# Sequence edits in a minibinder against a bacterial cyclic nucleotide-binding protein

The target is a bacterial cyclic nucleotide-binding protein.

Target sequence: MDDRRIELLQRTPIFGAIQAPTLEVLLRGTVNVEVAGGALFFREGEAANAMFVLESGRVSVVKRRGGVDHHLRVLSAGDCFGEMALIDMSPRSASVIALEDCSAIRLTNADLYRVYQSDLEQFALIQMNLARELSRRLRIANERLFGIEVEPESRGDPASSFTDI

Starting binder sequence: GLERKADLLIEILEEMKKQSEEKGIGGVFPAMFINNVRESKYDPQKIELLVETIKEIIEKHRDSIPKRAIELLEKLLA

A model of the two together, with the target as the first chain:
């Protein structure tokens, strides 16, 4: 139901303070995806063309280093992942695996283009929210790096925490 | 090859930018993608992803895309 999806989006950092009519335009052509528990939303190294907003279920962000899978964090309903795909089209920096049956909103640049055509000011706000979220994540990654003091044995996942999926 | 695809992508995006500016929407979205293409012109995976992305945008918004951009996309995909 669109109202529930609009409320979900408005709780996210990227779409916070975005007007409901703009979110309706965004959602008009979007695809919902369902991923069974144990399956992947995407794999590290894949070409990236979409971000996801988790509607239900939980996912694990996993990065493989030295032949070992490192589970970096768990995301739940209301969390976003894969948004870097809408910025610079870099390959997926980590895998995202469903821990249980998941439902998510899939958003692409074609969906963002629809907003851009509809309301340039709201499009600009989305971009500013994205920049702010990236800035926050960079700050957290830097604090993690310096808080660990780059201790060899205890820093487990040094490179995997600098970019969001 | 890759340089040809990048050049055609930029032509497509310049046509979209020009039309958006003429309509008063502004050219920021196409301009951002022009920058992406320029930064990616030596990366085959990114160029292919940009082709697919621009193709999807044009296909979903065909009525608002300049005819010249559609013609250039057809040339790129041929």
């Amino acid at each position: 139901m669109d109202d529930r999806r609009i409320e979900l989006l408005q709780r996210t950092p990227i779409f916070g303070a975005i007007q409901a009519p703009t979110l309706e335009v965004l959602l008009r052509g979007t695809v919902n995806v369902e991923v069974a528990g144990g399956a992947l939303f995407f794999r590290e190294g894949e070409a990236a063309n979409a971000m996801f907003v988790l509607e239900s279920g939980r996912v694990s962000v996993v990065k493989r280093r030295g032949g070992v899978d490192h589970h970096l964090r768990v995301l739940s309903a209301g969390d976003c992942f894969g948004e870097m795909a809408l910025i610079d089209m870099s390959p997926r920096s980590a895998s995202v695996i469903a821990l249980e049956d998941c439902s998510a909103i899939r958003l692409t640049n074609a969906d963002l283009y629809r907003v851009y055509q509809s309301d340039l000011e709201q499009f600009a706000l989305i971009q500013m929210n994205l920049a702010r979220e990236l800035s926050r994540r960079l700050r957290i990654a830097n604090e993690r790096l310096f808080g660990i003091e780059v201790e060899p044995e205890s820093r487990g996942d040094p490179a995997s925490s600098f970019t969001d999926i | 090859g890759l340089e040809r695809k990048a050049d055609l992508l930029i032509e497509i995006l310049e046509e979209m930018k020009k039309q958006s500016e003429e309509k008063g929407i502004g050219g920021v979205f196409p301009a951002m993608f022009i920058n992406n293409v320029r930064e990616s012109k030596y990366d085959p995976q990114k160029i292919e992803l940009l082709v697919e992305t621009i193709k999807e945008i044009i296909e979903k918004h065909r009525d608002s895309i300049p005819k010249r951009a559609i013609e250039l996309l057809e040339k790129l995909l041929a």

All structures and binding effects described here are predicted by computation, not measured in a laboratory.

## 1. H61N

Q: With the starting binder as the template, what does H61N in helix 3 do?

A: The variant is predicted to bind more tightly and becomes the template. Asparagine keeps histidine's hydrogen bond to the backbone of target A110 and its contact with Y113, but leaves R114. Binder K60 now touches target A110, while binder S64 loses its hydrogen bond to target Q117. This exchange does not clearly explain the gain.

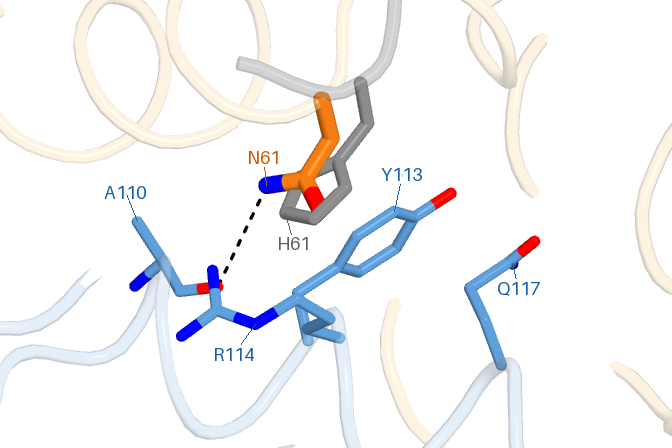
H61N, with the old side chain gray, the new one orange, and target A110, Y113, R114 and Q117 blue. The close-ups each come from a single predicted structure, whose polar contacts are dashed; the text follows the consensus of the predictions, so the two can differ.

## 2. S20I and L49I

Q: What follows from S20I in helix 1 together with L49I in helix 3?

A: The variant ranks about the same, so the template stays. Binder I20 touches target Y116, as serine does, and also reaches Q117. Binder position 49 trades target A48 for A47 while staying against M89. Both sites appear to accept isoleucine, at least in combination.

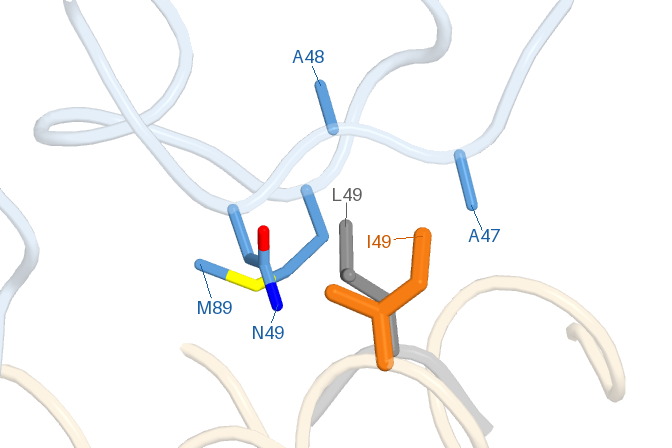
L49I beside target A47, A48, N49 and M89.

## 3. L49Y and L50F

Q: How do the neighbouring aromatic edits L49Y and L50F fare in helix 3?

A: The modelled interaction gets weaker, and neither edit is kept. Both positions still meet target M89, and binder Y49 touches target A47 instead of A48. Rigid rings may fit around the methionine less well than leucines do, though neither edit is tested alone.

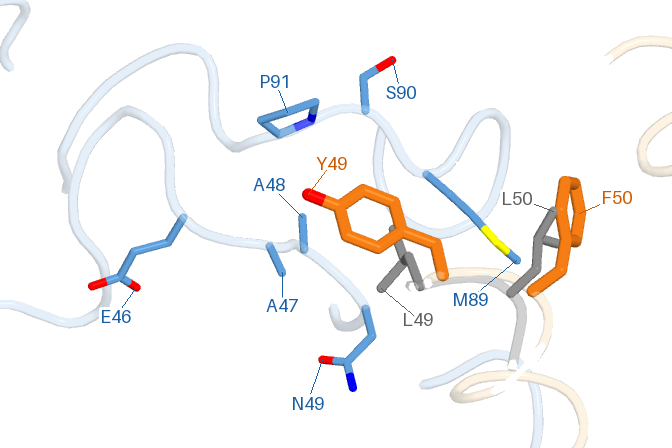
L49Y and L50F with target A47, A48, N49 and M89.

## 4. K18R and F29M

Q: What is the effect of pairing K18R in helix 1 with F29M in helix 2?

A: The pair ranks higher, and both edits enter the template. Binder position 18 makes no lasting target contact before or after. Binder M29 nestles among the same target residues as phenylalanine: N109, L112, Y113, Y116 and F123. A flexible chain may follow this largely hydrophobic surface better than a ring, but the gain cannot be assigned to either edit.

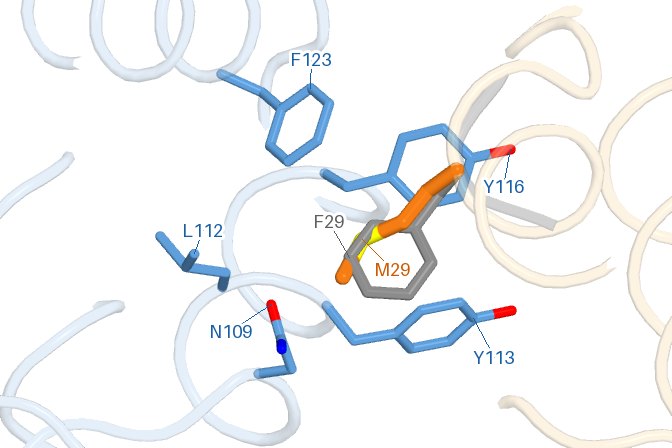
F29M among target N109, L112, Y113, Y116 and F123.

## 5. P30M and F33Y

Q: What happens when helix 2 carries P30M and F33Y?

A: This variant is predicted to bind far more weakly and is dropped. Binder M30 keeps proline's contacts with target Y113 and Y116, and binder Y33 adds a hydrogen bond to its contact with target N109. The backbone of binder V28 also bonds to target Y116, and binder E56 forms a salt bridge with target R106.

However, binder M29 loses touch with target N109. The added hydroxyl or the loss of proline's rigidity may disturb the central fit more than the new bonds can repay.

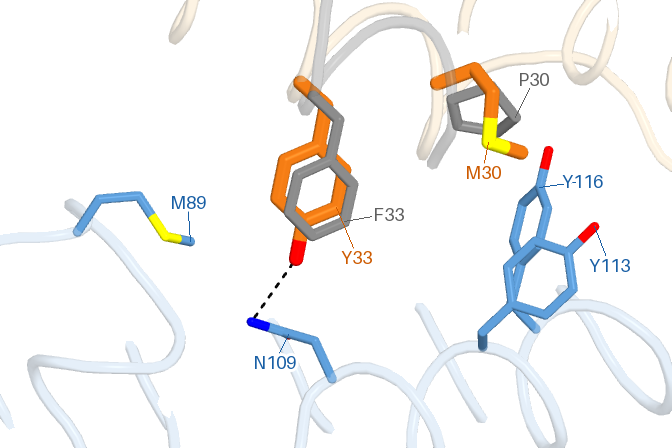
F33Y and P30M with target M89, N109, Y113 and Y116.

## 6. K46T and N61Y

Q: How does the design respond to K46T and N61Y, both in helix 3?

A: It ranks far lower, and the template stands. In the template, binder K46 rests on target M89, while binder N61 bonds to the backbone of target A110 and touches Y113. The variant cannot be placed reliably on the target, so its contacts are unknown and neither edit can be singled out.

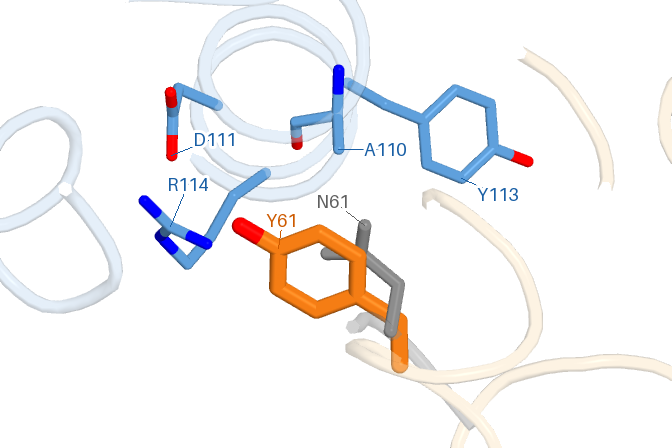
N61Y, laid onto the template's pose, with target A110, D111, Y113 and R114.

## 7. M16Y

Q: What does the single edit M16Y do in helix 1?

A: The modelled interaction gets much weaker, so methionine stays. Either side chain touches target Y113, but contacts disappear between binder V28 and target Y116, binder I57 and target N109, and binder N61 and target Y113. Although binder K60 gains a salt bridge to target D111, the bulky ring seems to unsettle the surrounding packing.

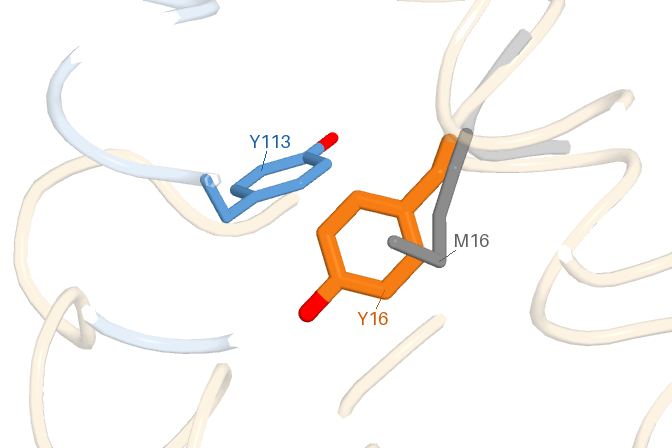
M16Y next to target Y113.

## 8. N36Y and E56P

Q: Where does a variant with N36Y in helix 2 and E56P in helix 3 rank?

A: It ranks lower and is set aside. Binder N36 only grazes target I87 and M89, whereas tyrosine hydrogen-bonds to the I87 backbone and leans on M89. Binder E56 bonds to target T108 and lies against T108 and A110; proline retains just a faint touch on A110. Those losses, and proline's tendency to distort helices, plausibly outweigh the added contacts.

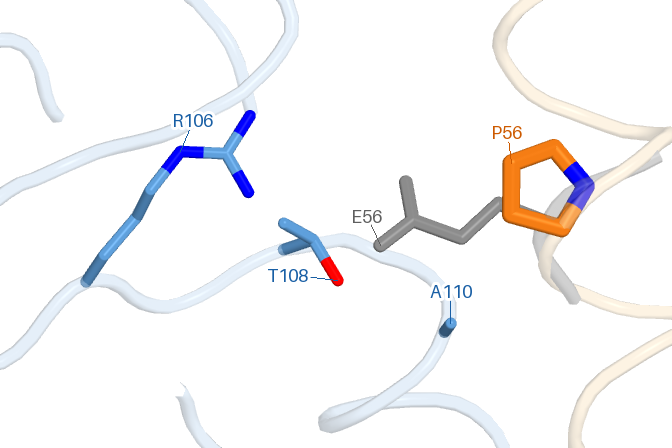
E56P near target R106, T108 and A110.

## 9. F33H

Q: What comes of F33H in helix 2?

A: Weaker binding is predicted, and the template keeps phenylalanine. Binder F33 sits against target N109, which histidine hardly reaches, and binder T53 loses contact with target M89. The smaller, more polar ring probably fills this space less well.

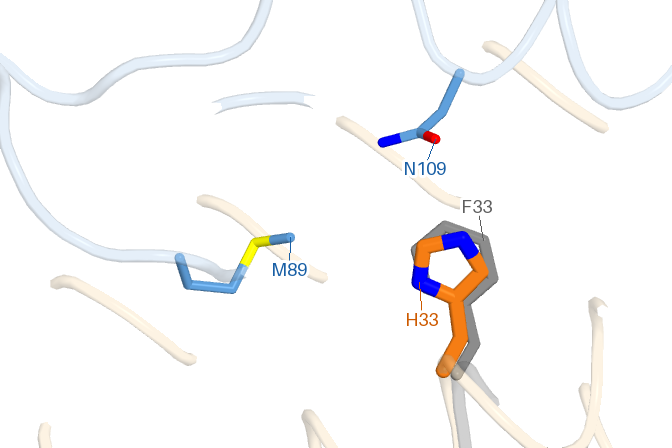
F33H with target M89 and N109.

## 10. L49A and N61F

Q: How do L49A and N61F in helix 3 compare with the template?

A: They rank about level with it and are not carried forward. Binder A49 keeps target M89 but gives up A47, A48 and N49. Binder F61 loses the hydrogen bond to target A110 and lies across A110, Y113 and R114.

Elsewhere, binder M32 reaches target F123, and binder N36 and Q45 bond to the backbones of target I87 and G45, respectively. Binder I57 parts from target N109, and binder K60 from target A110. Gains and losses may cancel, and an aromatic ring at binder position 61 is evidently not always costly.

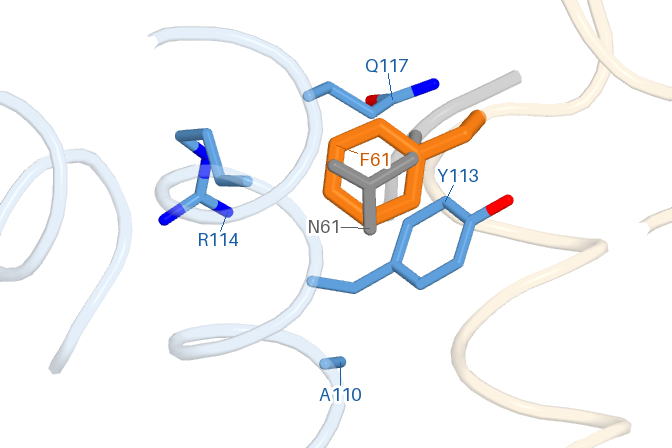
N61F beside target A110, Y113, R114 and Q117.

## 11. M16F

Q: What is the result of M16F in helix 1?

A: The variant is predicted to bind more weakly and is not kept. Contact with target Y113 persists, the salt bridge from binder K60 to target D111 appears, and the backbone of binder V28 bonds to target Y116. As with M16Y, binder I57 loses target N109 and binder N61 loses target Y113. The shared pattern suggests that the ring itself fits poorly, even without a hydroxyl.

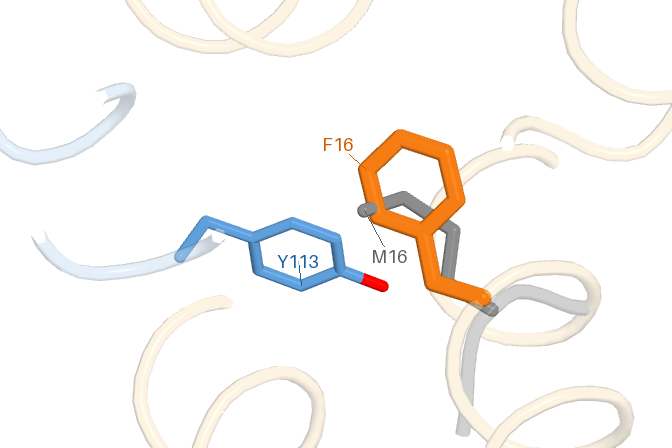
M16F next to target Y113.

## 12. V28L

Q: How does V28L in helix 2 affect the design?

A: The modelled interaction is essentially unchanged, and the template stays. Valine rests against target Y116; leucine instead reaches target F123 and bonds to Y116 through its own backbone. Binder T53 loses target M89. Contacts appear to be rearranged without net benefit.

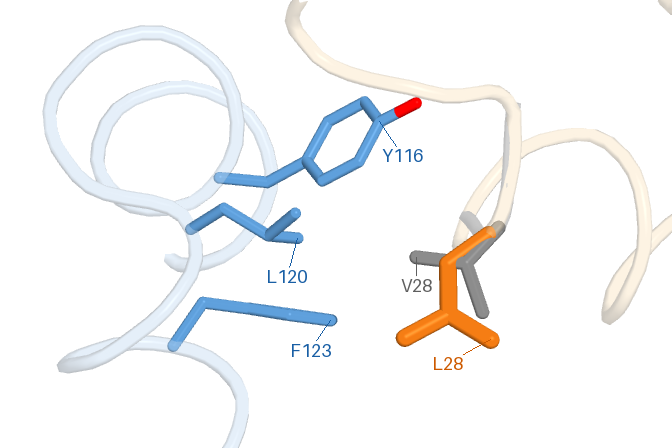
V28L with target Y116, L120 and F123.

## 13. Q45L

Q: What does Q45L do in helix 3?

A: The variant ranks about the same and is not adopted. Binder Q45 only brushes target G45 and A47, and leucine makes no persistent contact. This peripheral position probably contributes little with either side chain.

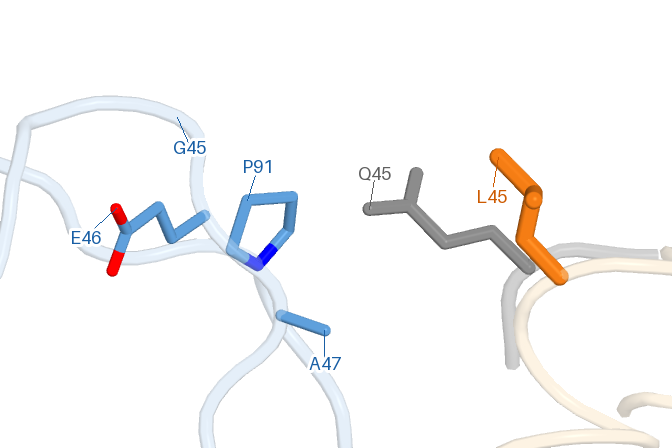
Q45L near target G45, E46, A47 and P91.

## 14. N36Y and I65F

Q: What happens when N36Y is paired with I65F, in the loop after helix 3?

A: Predicted binding stays about level, leaving the template as it is. Binder Y36 again bonds to the backbone of target I87, here touching D88 and M89. Binder F65 keeps isoleucine's contact with target Y113 and adds Q117, while binder N61 loses target Y113. Tolerance of N36Y here points to E56P as the likelier liability in variant 8.

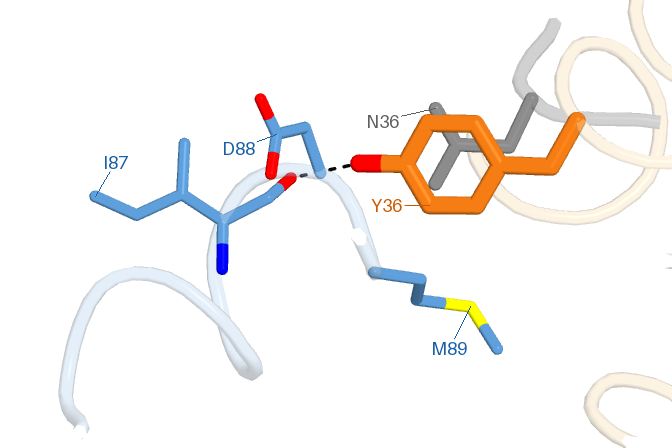
N36Y beside target I87, D88 and M89.

## 15. V28S and N36K

Q: How does helix 2 fare with V28S and N36K?

A: The modelled interaction gets stronger, and both edits join the template. Binder S28 replaces valine's packing against target Y116 with a hydrogen bond from its own backbone. Binder K36 bonds to the backbone of target I87 and lies along M89, both of which asparagine only skims. Lysine's long hydrocarbon stem and polar tip may suit that mixed surface. Yet similar bonds form in variants 12 and 14 without a gain, so neither bond alone explains the result, and the credit belongs to the pair.

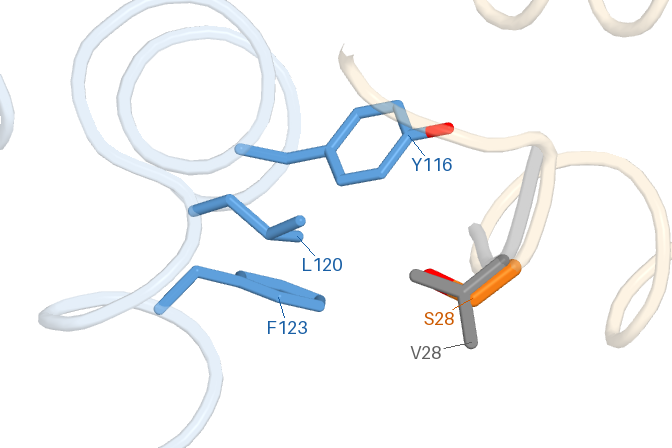
V28S with target Y116, L120 and F123.

## 16. G26K and M29V

Q: What follows from G26K, in the loop before helix 2, combined with M29V?

A: The variant ranks far lower, and both edits are discarded. Binder K26 preserves glycine's backbone bond to target Y116. Binder V29 still touches target Y113, Y116 and F123 but no longer reaches N109 or L112. Binder S20 gains a hydrogen bond to target Y116 as binder S28 loses its own, and binder N61 leaves target Y113. Short, branched valine may underfill the site, though replacing the flexible glycine could also matter.

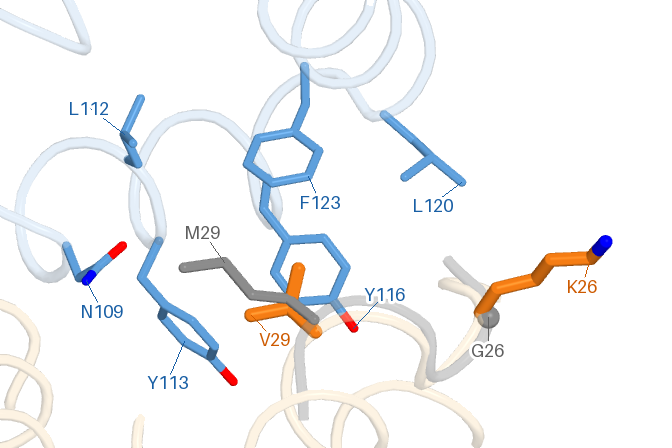
M29V and G26K with target N109, L112, Y113, Y116 and F123.

## The highest-ranking design

Variant 15 is the best overall, carrying K18R, V28S, F29M, N36K and H61N. It is predicted to bind far more tightly than the starting binder, and its interface is modelled with confidence.

Final binder sequence: GLERKADLLIEILEEMKRQSEEKGIGGSMPAMFINKVRESKYDPQKIELLVETIKEIIEKNRDSIPKRAIELLEKLLA

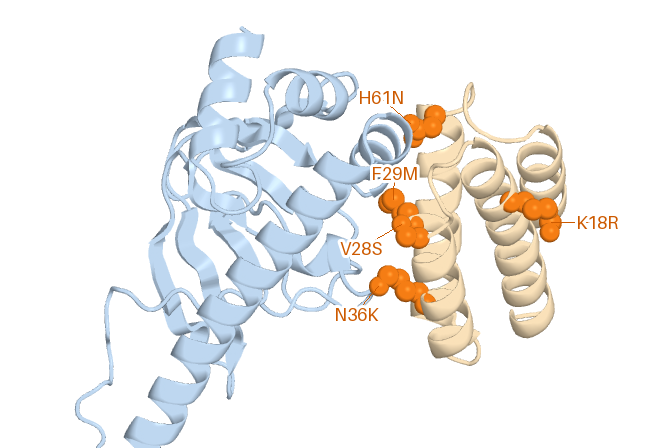
The whole final complex, with the target pale blue, the binder pale orange and side chains that differ from the start as orange spheres.

## What this target wants from a binder

The predictions favor close packing against the target's helical surface at N109, L112, Y113, Y116 and F123. Binder position 29 spans this patch, and the best design has a long, flexible methionine there. Around it, the predictions favor methionine at binder position 16 and phenylalanine at 33, with binder G26, P30 and I57 retained.

Polar contacts border this core. The backbones of binder G26 and S28 bond to target Y116, binder E56 to target T108, and binder N61 to the backbone of target A110. At the target's I87–M89 loop, the favored design combines a hydrogen-bond donor, binder K36, with aliphatic packing from binder K46, L49 and L50.

The predictions disfavor aromatic rings at binder position 16, histidine at 33 and, probably, proline at 56. The pairs P30M with F33Y, K46T with N61Y, and G26K with M29V rank far lower, and L49Y with L50F also ranks lower, although their members are not tested separately. Extra hydrogen bonds or salt bridges do not appear to compensate for disturbed packing around target N109 and Y113.